# Side-chain changes in a minibinder against a Lactococcus prophage protein

The surface that the binder covered on its target, a prophage protein from Lactococcus, was built from helical segments, their adjoining loops, and the end of a strand with the loop that follows it. It mixed hydrophobic side chains with polar, acidic and basic ones. The binder, a helical minibinder of 75 residues, met it mainly through its second helix.

Target sequence: MGSKKKSKKTTVQTVKESSKSPVNSKKAAVKSVVKSNMSLHPKWRFQKRDCEHERWHLEVTDILLEKLTNFESMTWAQILVEAKKQNHHVKTYELIKEAQKRLTTLKLDDYDEICSLRLDGTHRLYGILDEDGVFSIIWNDFEHEIYPSKKSNT

Starting binder sequence: MKIEDLTDEQIEQAISYAQRAADGDEDIMPRIYVMGEAYGADDYDEYESDKAYAEYVLEFLKEERERLRKERASQ

This is the structural model for those sequences.
Amino acid sequence: MGSKKKSKKTTVQTVKESSKSPVNSKKAAVKSVVKSNMSLHPKWRFQKRDCEHERWHLEVTDILLEKLTNFESMTWAQILVEAKKQNHHVKTYELIKEAQKRLTTLKLDDYDEICSLRLDGTHRLYGILDEDGVFSIIWNDFEHEIYPSKKSNT
Amino acid sequence: MKIEDLTDEQIEQAISYAQRAADGDEDIMPRIYVMGEAYGADDYDEYESDKAYAEYVLEFLKEERERLRKERASQ
């Protein structure tokens, strides 16, 4: 008998664009083809990673690869919607200031959210999830420093 | 997907994943977090470690398997 408080309305799809459009079939075709990454499986990209940060640079290990492989067997809906407590987007203005400065240095400060994936109790992977289901990794945070949980000490 | 929607084979697969994690396989923990939350297990925060959580999720899934077997056998 599981927990019964599963209210699933926290994910709001923002496919909206109902500006009055006088335009022909071009607008209709775009509107009828909604690309949702939620049915897609993760694909990983390394191009945006922070190569220079002393603590958060990506170091690829067999353990990391196996954890990423386990994510690949799931859809983004399973990862982010069905497990939103574990995996979710976080607001960039809520990151610690060091992380916010790093985003500016990396020229990624125009994102107002980044995606956090839980790899273990303190280990988080941060990146940008795009509409094709590609997660561009930014940081490998072993100690949960970048977006700290507020529950642990009070 | 709710646990009631899983086939018997999918339930056994979930139990197999949880067993591996309970046996110490850290690599599969991303899946354990998803399964626990998606299937209505207790919150991770109630458990002192990944291993303790995995052991709980394993037992939770075994109990749910028995409940579903009884429901499915009755119709």

All structures and outcomes here were computed rather than measured, by predicting each complex and scoring its interface.

## 1. Glu37Tyr

Tyrosine replaced Glu37 in the binder's second helix. The glutamate had rested against target Glu82, Ala83 and Lys85 and hydrogen-bonded to the backbone of Lys84, Lys85 and Gln86.

The variant ranked far lower than the starting design and was dropped. It could not be placed on the target with confidence. A carboxylate can accept hydrogen bonds from neighbouring backbone amides at once, an arrangement that a bulky phenol probably could not reproduce.

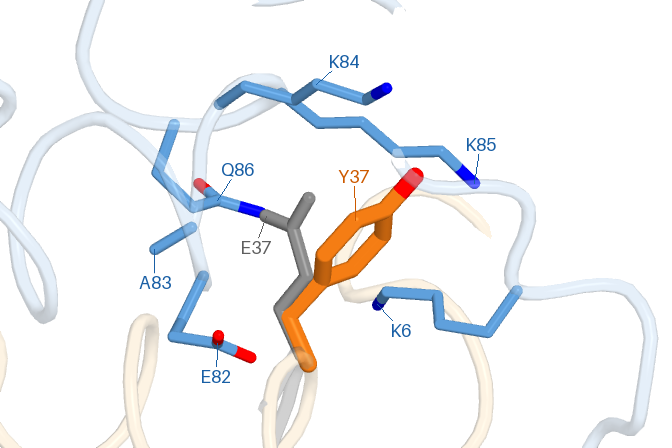
Glu37Tyr laid onto the earlier pose, with the old side chain in gray, the new one in orange and target residues, including Glu82 through Gln86, in blue. Here and below, any dashes link polar atoms that lie close in one sampled model; the text counts only contacts that most of the models share.

## 2. Ala38Asn

Binder Ala38, which only grazed target Glu82 from the second helix, became asparagine. The result was far inferior to the starting design by the score. No reliable pose emerged, so the cause remained uncertain, but a larger polar side chain may have crowded the place where binder Glu37 met the target.

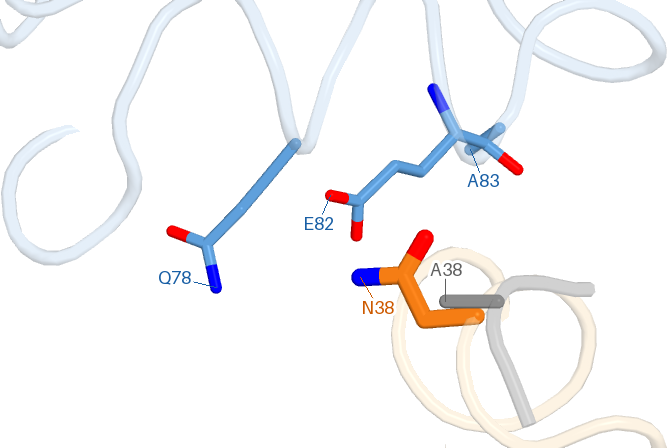
Ala38Asn with target Gln78, Glu82 and Ala83.

## 3. Met29Arg

Arginine was put in place of binder Met29, a second-helix residue in marginal contact with target Leu119. This design ranked far lower, and the starting design remained the best design so far. The predicted complex was too uncertain for its contacts to be read. A charged group may have been poorly accommodated near the target's hydrophobic Leu119 and positive Arg118.

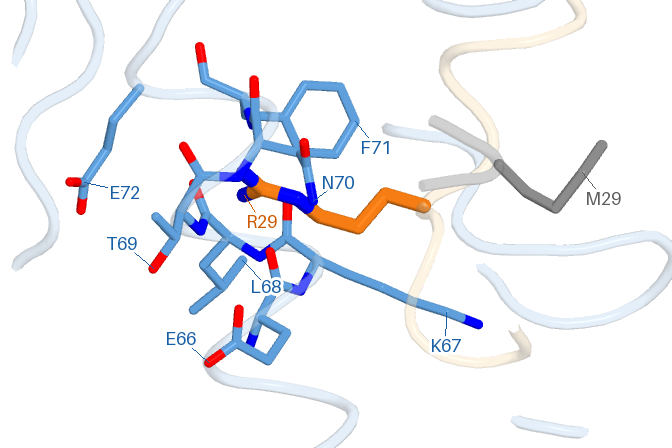
Met29Arg laid onto the earlier pose, with target Glu66 through Glu72.

## 4. Met1Val

At the binder's N-terminus, Met1 brushed target Glu82 and was changed to valine. The ranking stayed about the same, and methionine was retained. Val1 made a backbone hydrogen bond to target Glu82, an interaction that probably depended little on the side chain.

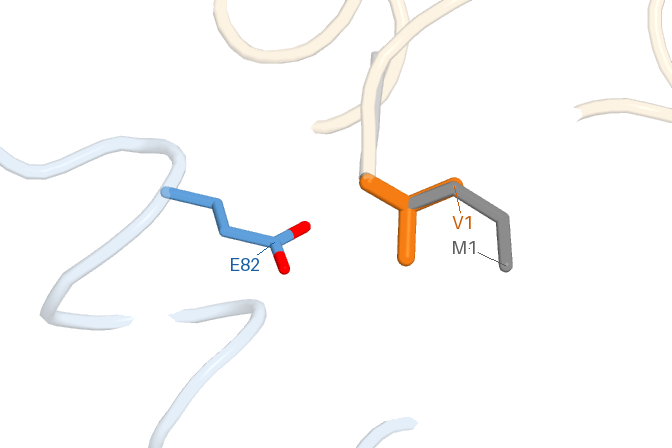
Met1Val beside target Glu82, with the old binder laid onto the new pose.

## 5. Tyr33Phe

Tyr33, in the binder's second helix, lay against target Gln86, Arg118 and Asp120. Changing it to phenylalanine removed only the hydroxyl group.

The variant was superior by the score and became the best design so far. Phe33 kept the same partners, while binder Val34 lost its contact with target Gln78. The contacts alone did not explain the gain. Possibly the hydroxyl had been partly shielded from water without a hydrogen bond to repay that cost.

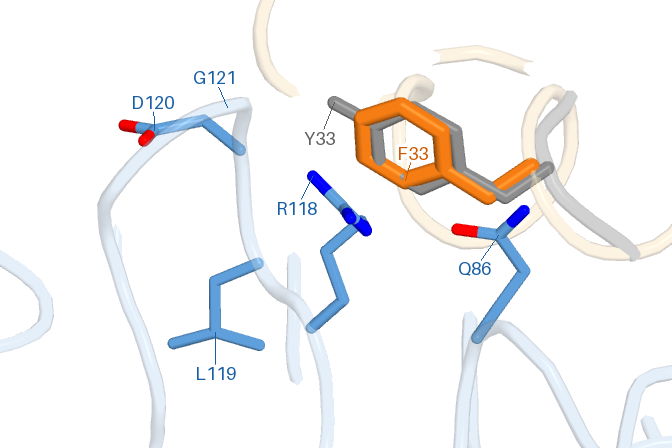
Tyr33Phe with target Gln86 and Arg118 through Gly121.

## 6. Asp50His

Histidine replaced Asp50 in the binder's third helix. The aspartate had touched target Asp120, despite their shared negative charge, and hydrogen-bonded to the backbone of target Gly121.

The change ranked far lower than the Tyr33Phe design and was not kept. His50 hydrogen-bonded to target Asp120 but gave up the bond to Gly121. Elsewhere, binder Ile28 met target Asn70, binder Arg31 and Glu37 gained hydrogen bonds to the target's Ser73 backbone and Gln86 respectively, and binder Glu26 left target Ile63. The fit against the Gly121 backbone may have mattered more than relief of the charge repulsion.

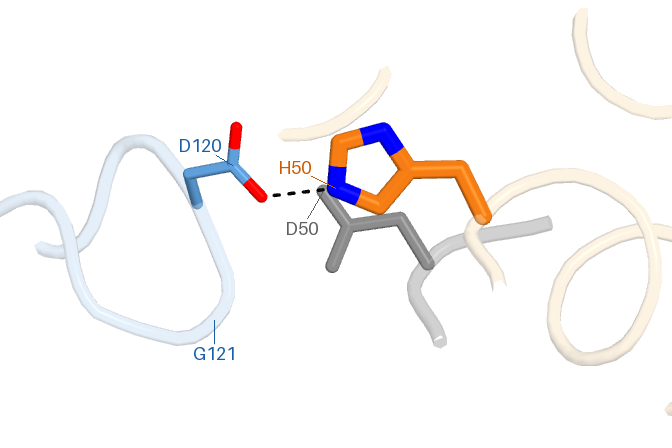
Asp50His with target Asp120 and Gly121.

## 7. Pro30Met

Pro30 of the binder's second helix, nestled against target Lys67, Phe71 and Leu119, was changed to methionine. By the score this was far inferior, so proline stayed. The prediction gave no dependable placement for the variant. The compact proline ring probably suited this largely hydrophobic patch better than a long, flexible chain, and it may also have shaped the local backbone.

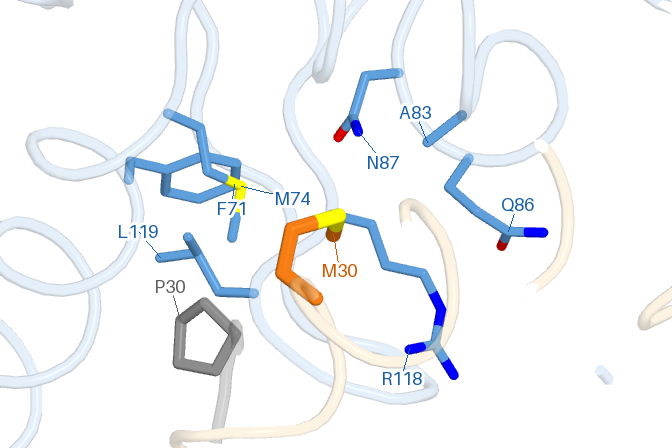
Pro30Met among target residues including Phe71, Met74 and Leu119.

## 8. Asp27Gly

Glycine replaced Asp27, early in the binder's second helix. The aspartate had pressed against the similarly charged target Glu66 and made a backbone hydrogen bond to target Asn70.

This variant ranked higher, and the change was carried forward with Tyr33Phe. Gly27 preserved the bond to Asn70. Binder Val34 regained target Gln78, while binder Glu26 and Pro30 lost their packing with target Ile63 and Leu119 respectively. The likely benefit was the removal of both charge and bulk from beside Glu66, at no cost to the backbone interaction.

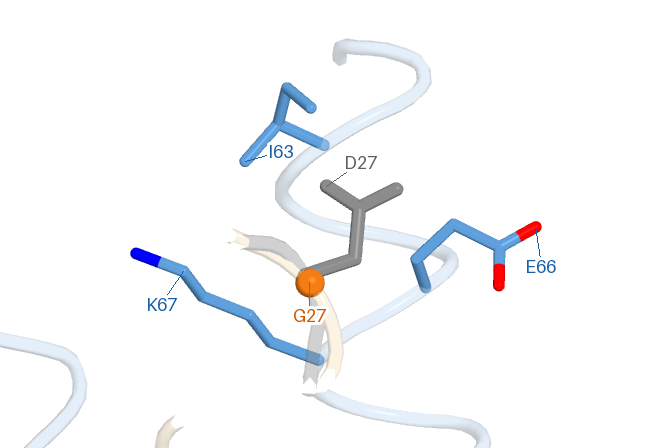
Asp27Gly with target Ile63, Glu66 and Lys67, the old binder laid onto the new pose.

## 9. Ile3Leu

Binder Ile3, in the N-terminal loop and without a consistent target partner, became leucine. The two designs ranked about level, and the change was set aside. Leu3 found no partner either, as might be expected from an exchange of similar side chains outside the interface.

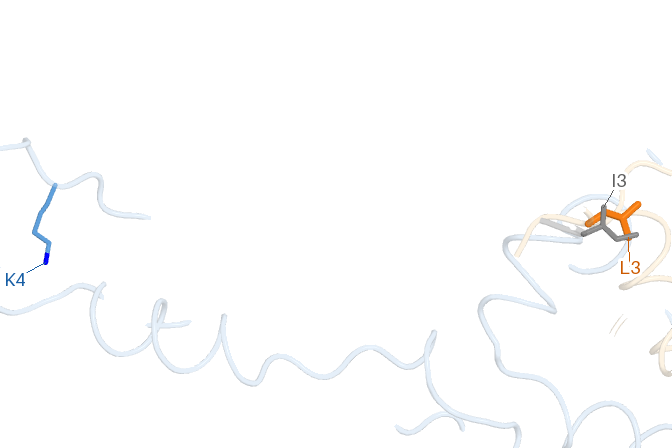
Ile3Leu with target Lys4.

## 10. Glu26Asp

Glu26 of the binder's second helix, now only skimming target Ile63 and Lys67, was shortened to aspartate. The score hardly moved, and glutamate was kept. Asp26 made the same faint contacts with the same charge, which suggested that side-chain length mattered little at this edge of the site.

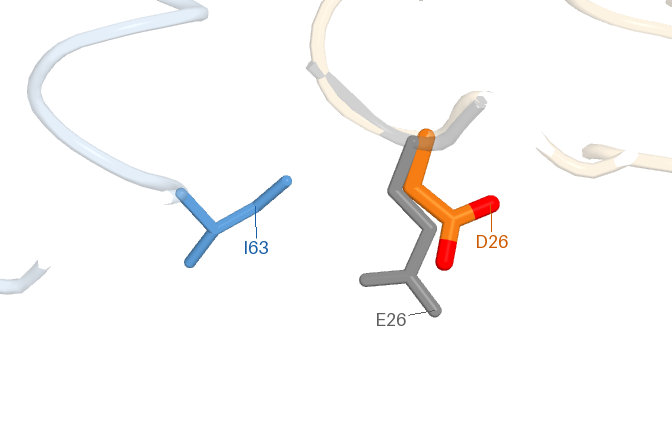
Glu26Asp with target Ile63.

## 11. Lys2Tyr

Tyrosine was tried in place of binder Lys2, a loop residue with no lasting target contact. It ranked about equally with the best design so far and was not adopted. Tyr2 did not engage the target, so its ring presumably had little to add. Binder Asp25 came near the like-charged target Glu66 without an evident penalty.

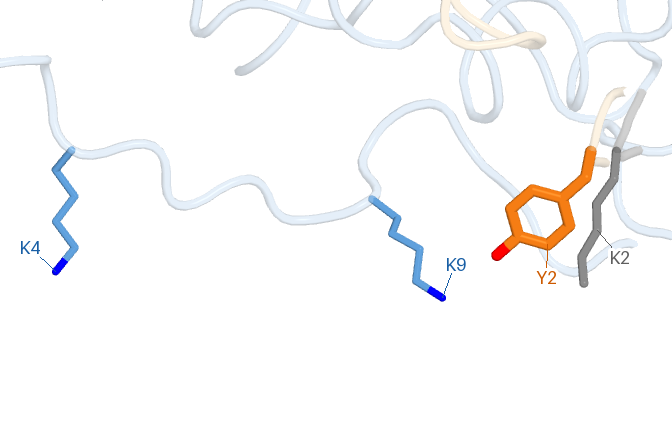
Lys2Tyr with target Lys4 and Lys9.

## 12. Gly27Leu

Binder Gly27, which met the target through its backbone hydrogen bond to Asn70, was changed to leucine. The variant proved far inferior by the score, leaving glycine in place.

Leu27 kept the hydrogen bond and lay against target Ile63 and Glu66, and binder Pro30 recovered its contact with target Leu119. Added contacts thus did not make a better design. Leucine may have crowded the target helix or screened the Glu66 carboxylate from water. Both aspartate and leucine ranked below glycine, suggesting that this spot was best left open.

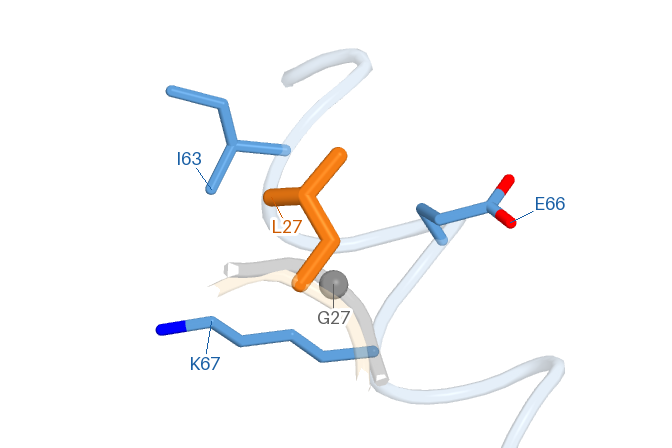
Gly27Leu with target Ile63, Glu66 and Lys67.

## 13. Lys2His

Binder Lys2, which had no regular partner on the target, was exchanged for histidine. The ranking was essentially unchanged, and lysine stayed. His2 also remained unengaged, although the pose shifted and binder Val34 parted from target Gln78. That contact appeared to carry little weight.

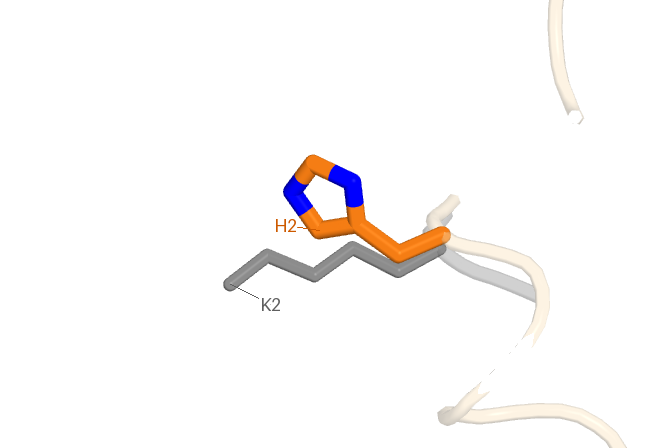
Lys2His, with the old binder laid onto the new pose.

## 14. Glu64Gln

In the binder's third helix, Glu64 had no persistent target contact and was changed to glutamine. Neither design was clearly superior by the score, so the change was not carried forward. Gln64 stayed out of the interface, and binder Val34 again lost target Gln78. The charge at position 64 seemed unimportant to the predicted interaction.

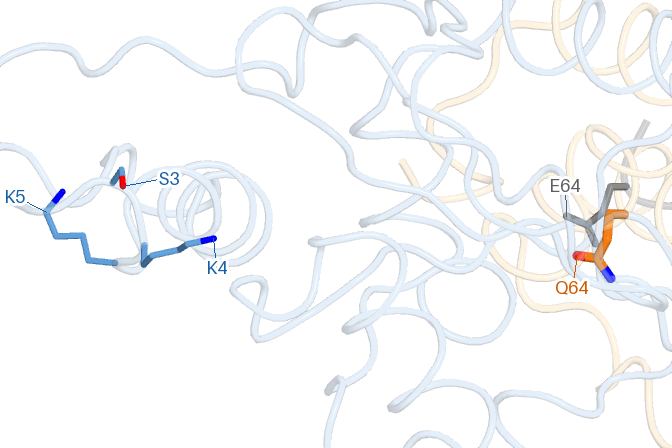
Glu64Gln with target Ser3, Lys4 and Lys5.

## 15. Arg67Thr

Threonine replaced binder Arg67, another third-helix residue lacking a stable target contact. The variant ranked alongside the best design so far, which was retained. Thr67 gained no partner, while binder Asp25 approached the acidic target Glu66. Position 67 probably lay too far outside the site for its size or charge to count.

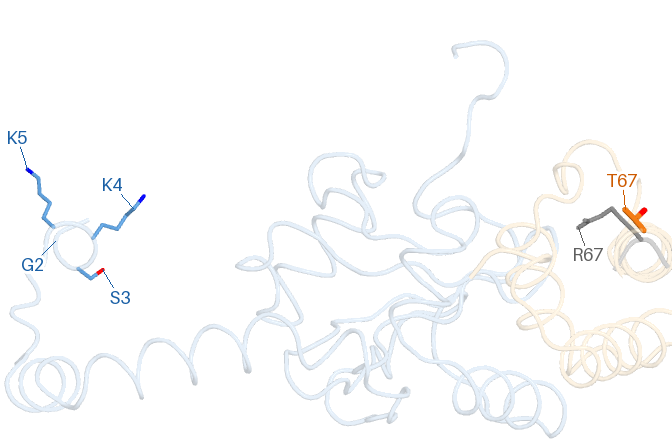
Arg67Thr with target Gly2 through Lys5.

## 16. Glu37Leu

Binder Glu37 was changed to leucine. In the best design so far it lay along target Glu82, Ala83, Lys85 and Gln86 and hydrogen-bonded to the backbone from Lys84 to Gln86.

Leucine ranked far lower and was discarded. It touched only target Ala83, the pose shifted, and binder Met1 lost its backbone hydrogen bond to target Glu82. A hydrocarbon side chain cannot form the glutamate's hydrogen bonds, and their loss probably removed an anchor that had positioned the helix.

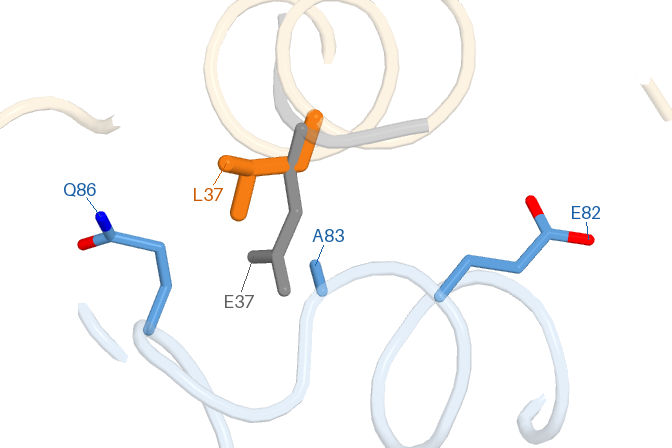
Glu37Leu with target Glu82, Ala83 and Gln86, the old binder laid onto the new pose.

## 17. Lys2Asn

Asparagine took the place of binder Lys2, still without a settled target contact. The outcome was close to a tie, and lysine was kept. Asn2 made no steady contact, and binder Asp25 again drew near the negative charge of target Glu66. With tyrosine, histidine and asparagine all ranking like lysine, position 2 appeared broadly tolerant.

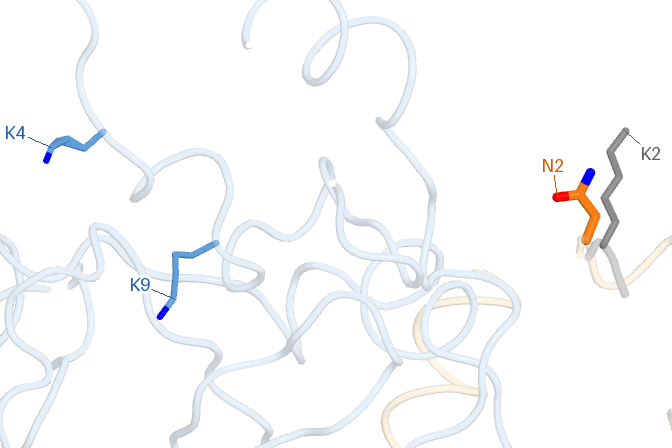
Lys2Asn with target Lys4 and Lys9.

## 18. Glu37Trp

Tryptophan replaced binder Glu37, which had contacted target Glu82, Ala83, Lys85 and Gln86 and bonded to the backbone of Lys84 through Gln86. The design was far inferior by the score, and glutamate remained.

Trp37 rested on target Glu82, Ala83 and Lys85 and hydrogen-bonded to the Glu82 backbone, but the original backbone bonds were gone. Binder Asp25 also moved close to the like-charged target Glu66. An indole donates a hydrogen bond where a carboxylate accepts them. Taken with tyrosine and leucine, this suggested that packing could not substitute for the glutamate's acceptors.

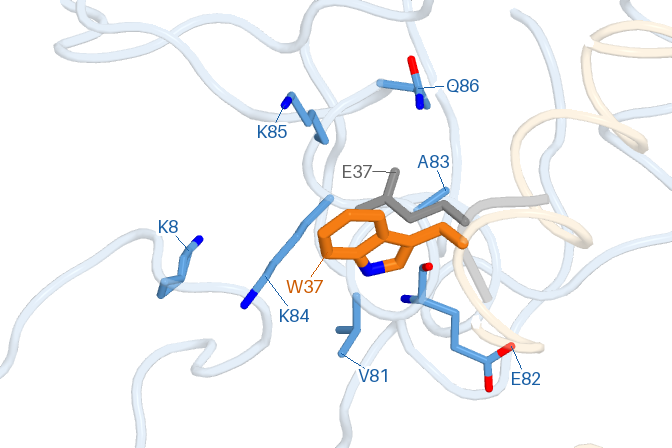
Glu37Trp with target residues including Val81 through Gln86.

## 19. Phe33Leu

Binder Phe33, whose ring lay against target Gln86, Arg118 and Asp120, was changed to leucine. The variant ranked higher and became the best design so far.

Leu33 kept Arg118 and Asp120 but no longer reached Gln86, and the pose shifted. Binder Glu26, Met29 and Pro30 gained packing against target Ile63, Asp120 and Leu119 respectively, while binder Val34 and Asp50 lost theirs against target Gln78 and Asp120. The smaller nonpolar side chain may have let the helix settle more favorably, consistent with the progression from tyrosine through phenylalanine to leucine.

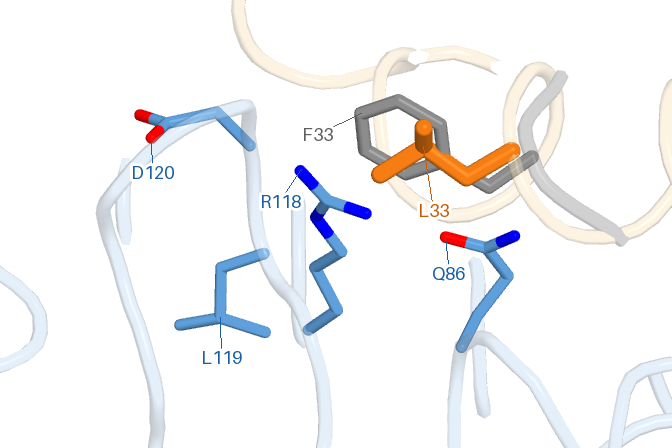
Phe33Leu with target Gln86, Arg118, Leu119 and Asp120.

## The final design and what the target favored

The best design overall carried Asp27Gly/Tyr33Leu relative to the start. It ranked far higher than the starting design, and its interface was predicted with confidence.

Final binder sequence: MKIEDLTDEQIEQAISYAQRAADGDEGIMPRILVMGEAYGADDYDEYESDKAYAEYVLEFLKEERERLRKERASQ

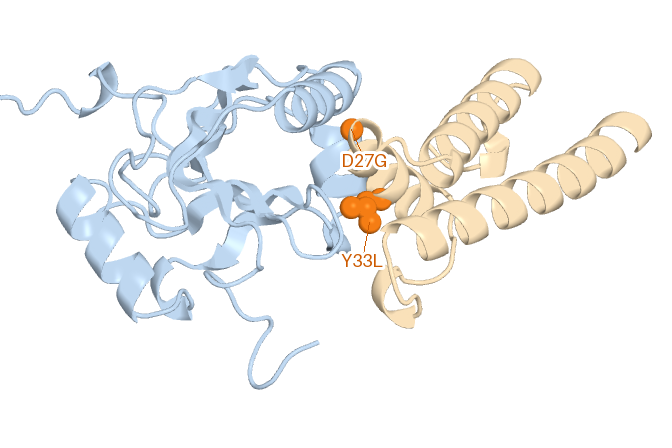
The final complex, with the target in pale blue, the binder in pale orange and the changes Asp27Gly/Tyr33Leu as orange spheres.

The predictions favored an interface carried by the binder's second helix. They preferred glutamate at position 37, accepting hydrogen bonds from the target backbone at Lys84 to Gln86, and compact proline at 30, against target Lys67, Phe71 and Leu119. Position 33 did best with a medium-sized nonpolar side chain against target Arg118 and Asp120, and position 27 with glycine beside target Glu66. Binder Met29, Ala38 and Asp50 each ranked far above the single alternative tried.

In the final model, binder Val34 also covered target Met74 and Ala83, and binder Arg31 hydrogen-bonded to target Asn70 and Ser73. From the binder's following loop, Tyr44 lay against target Arg118 and Gly121, and Asp45 formed a salt bridge with that arginine. These positions were not varied, so their preferences remained untested.

The predictions argued against acidic or bulky side chains at binder position 27, hydrophobic or aromatic replacements at 37, and the larger residues tried at 29, 30, 38 and 50. Changes at the margins of the site or outside it made little difference. Overall, predicted binding favored compact side chains and preserved hydrogen bonds to the target backbone over simply adding contacts.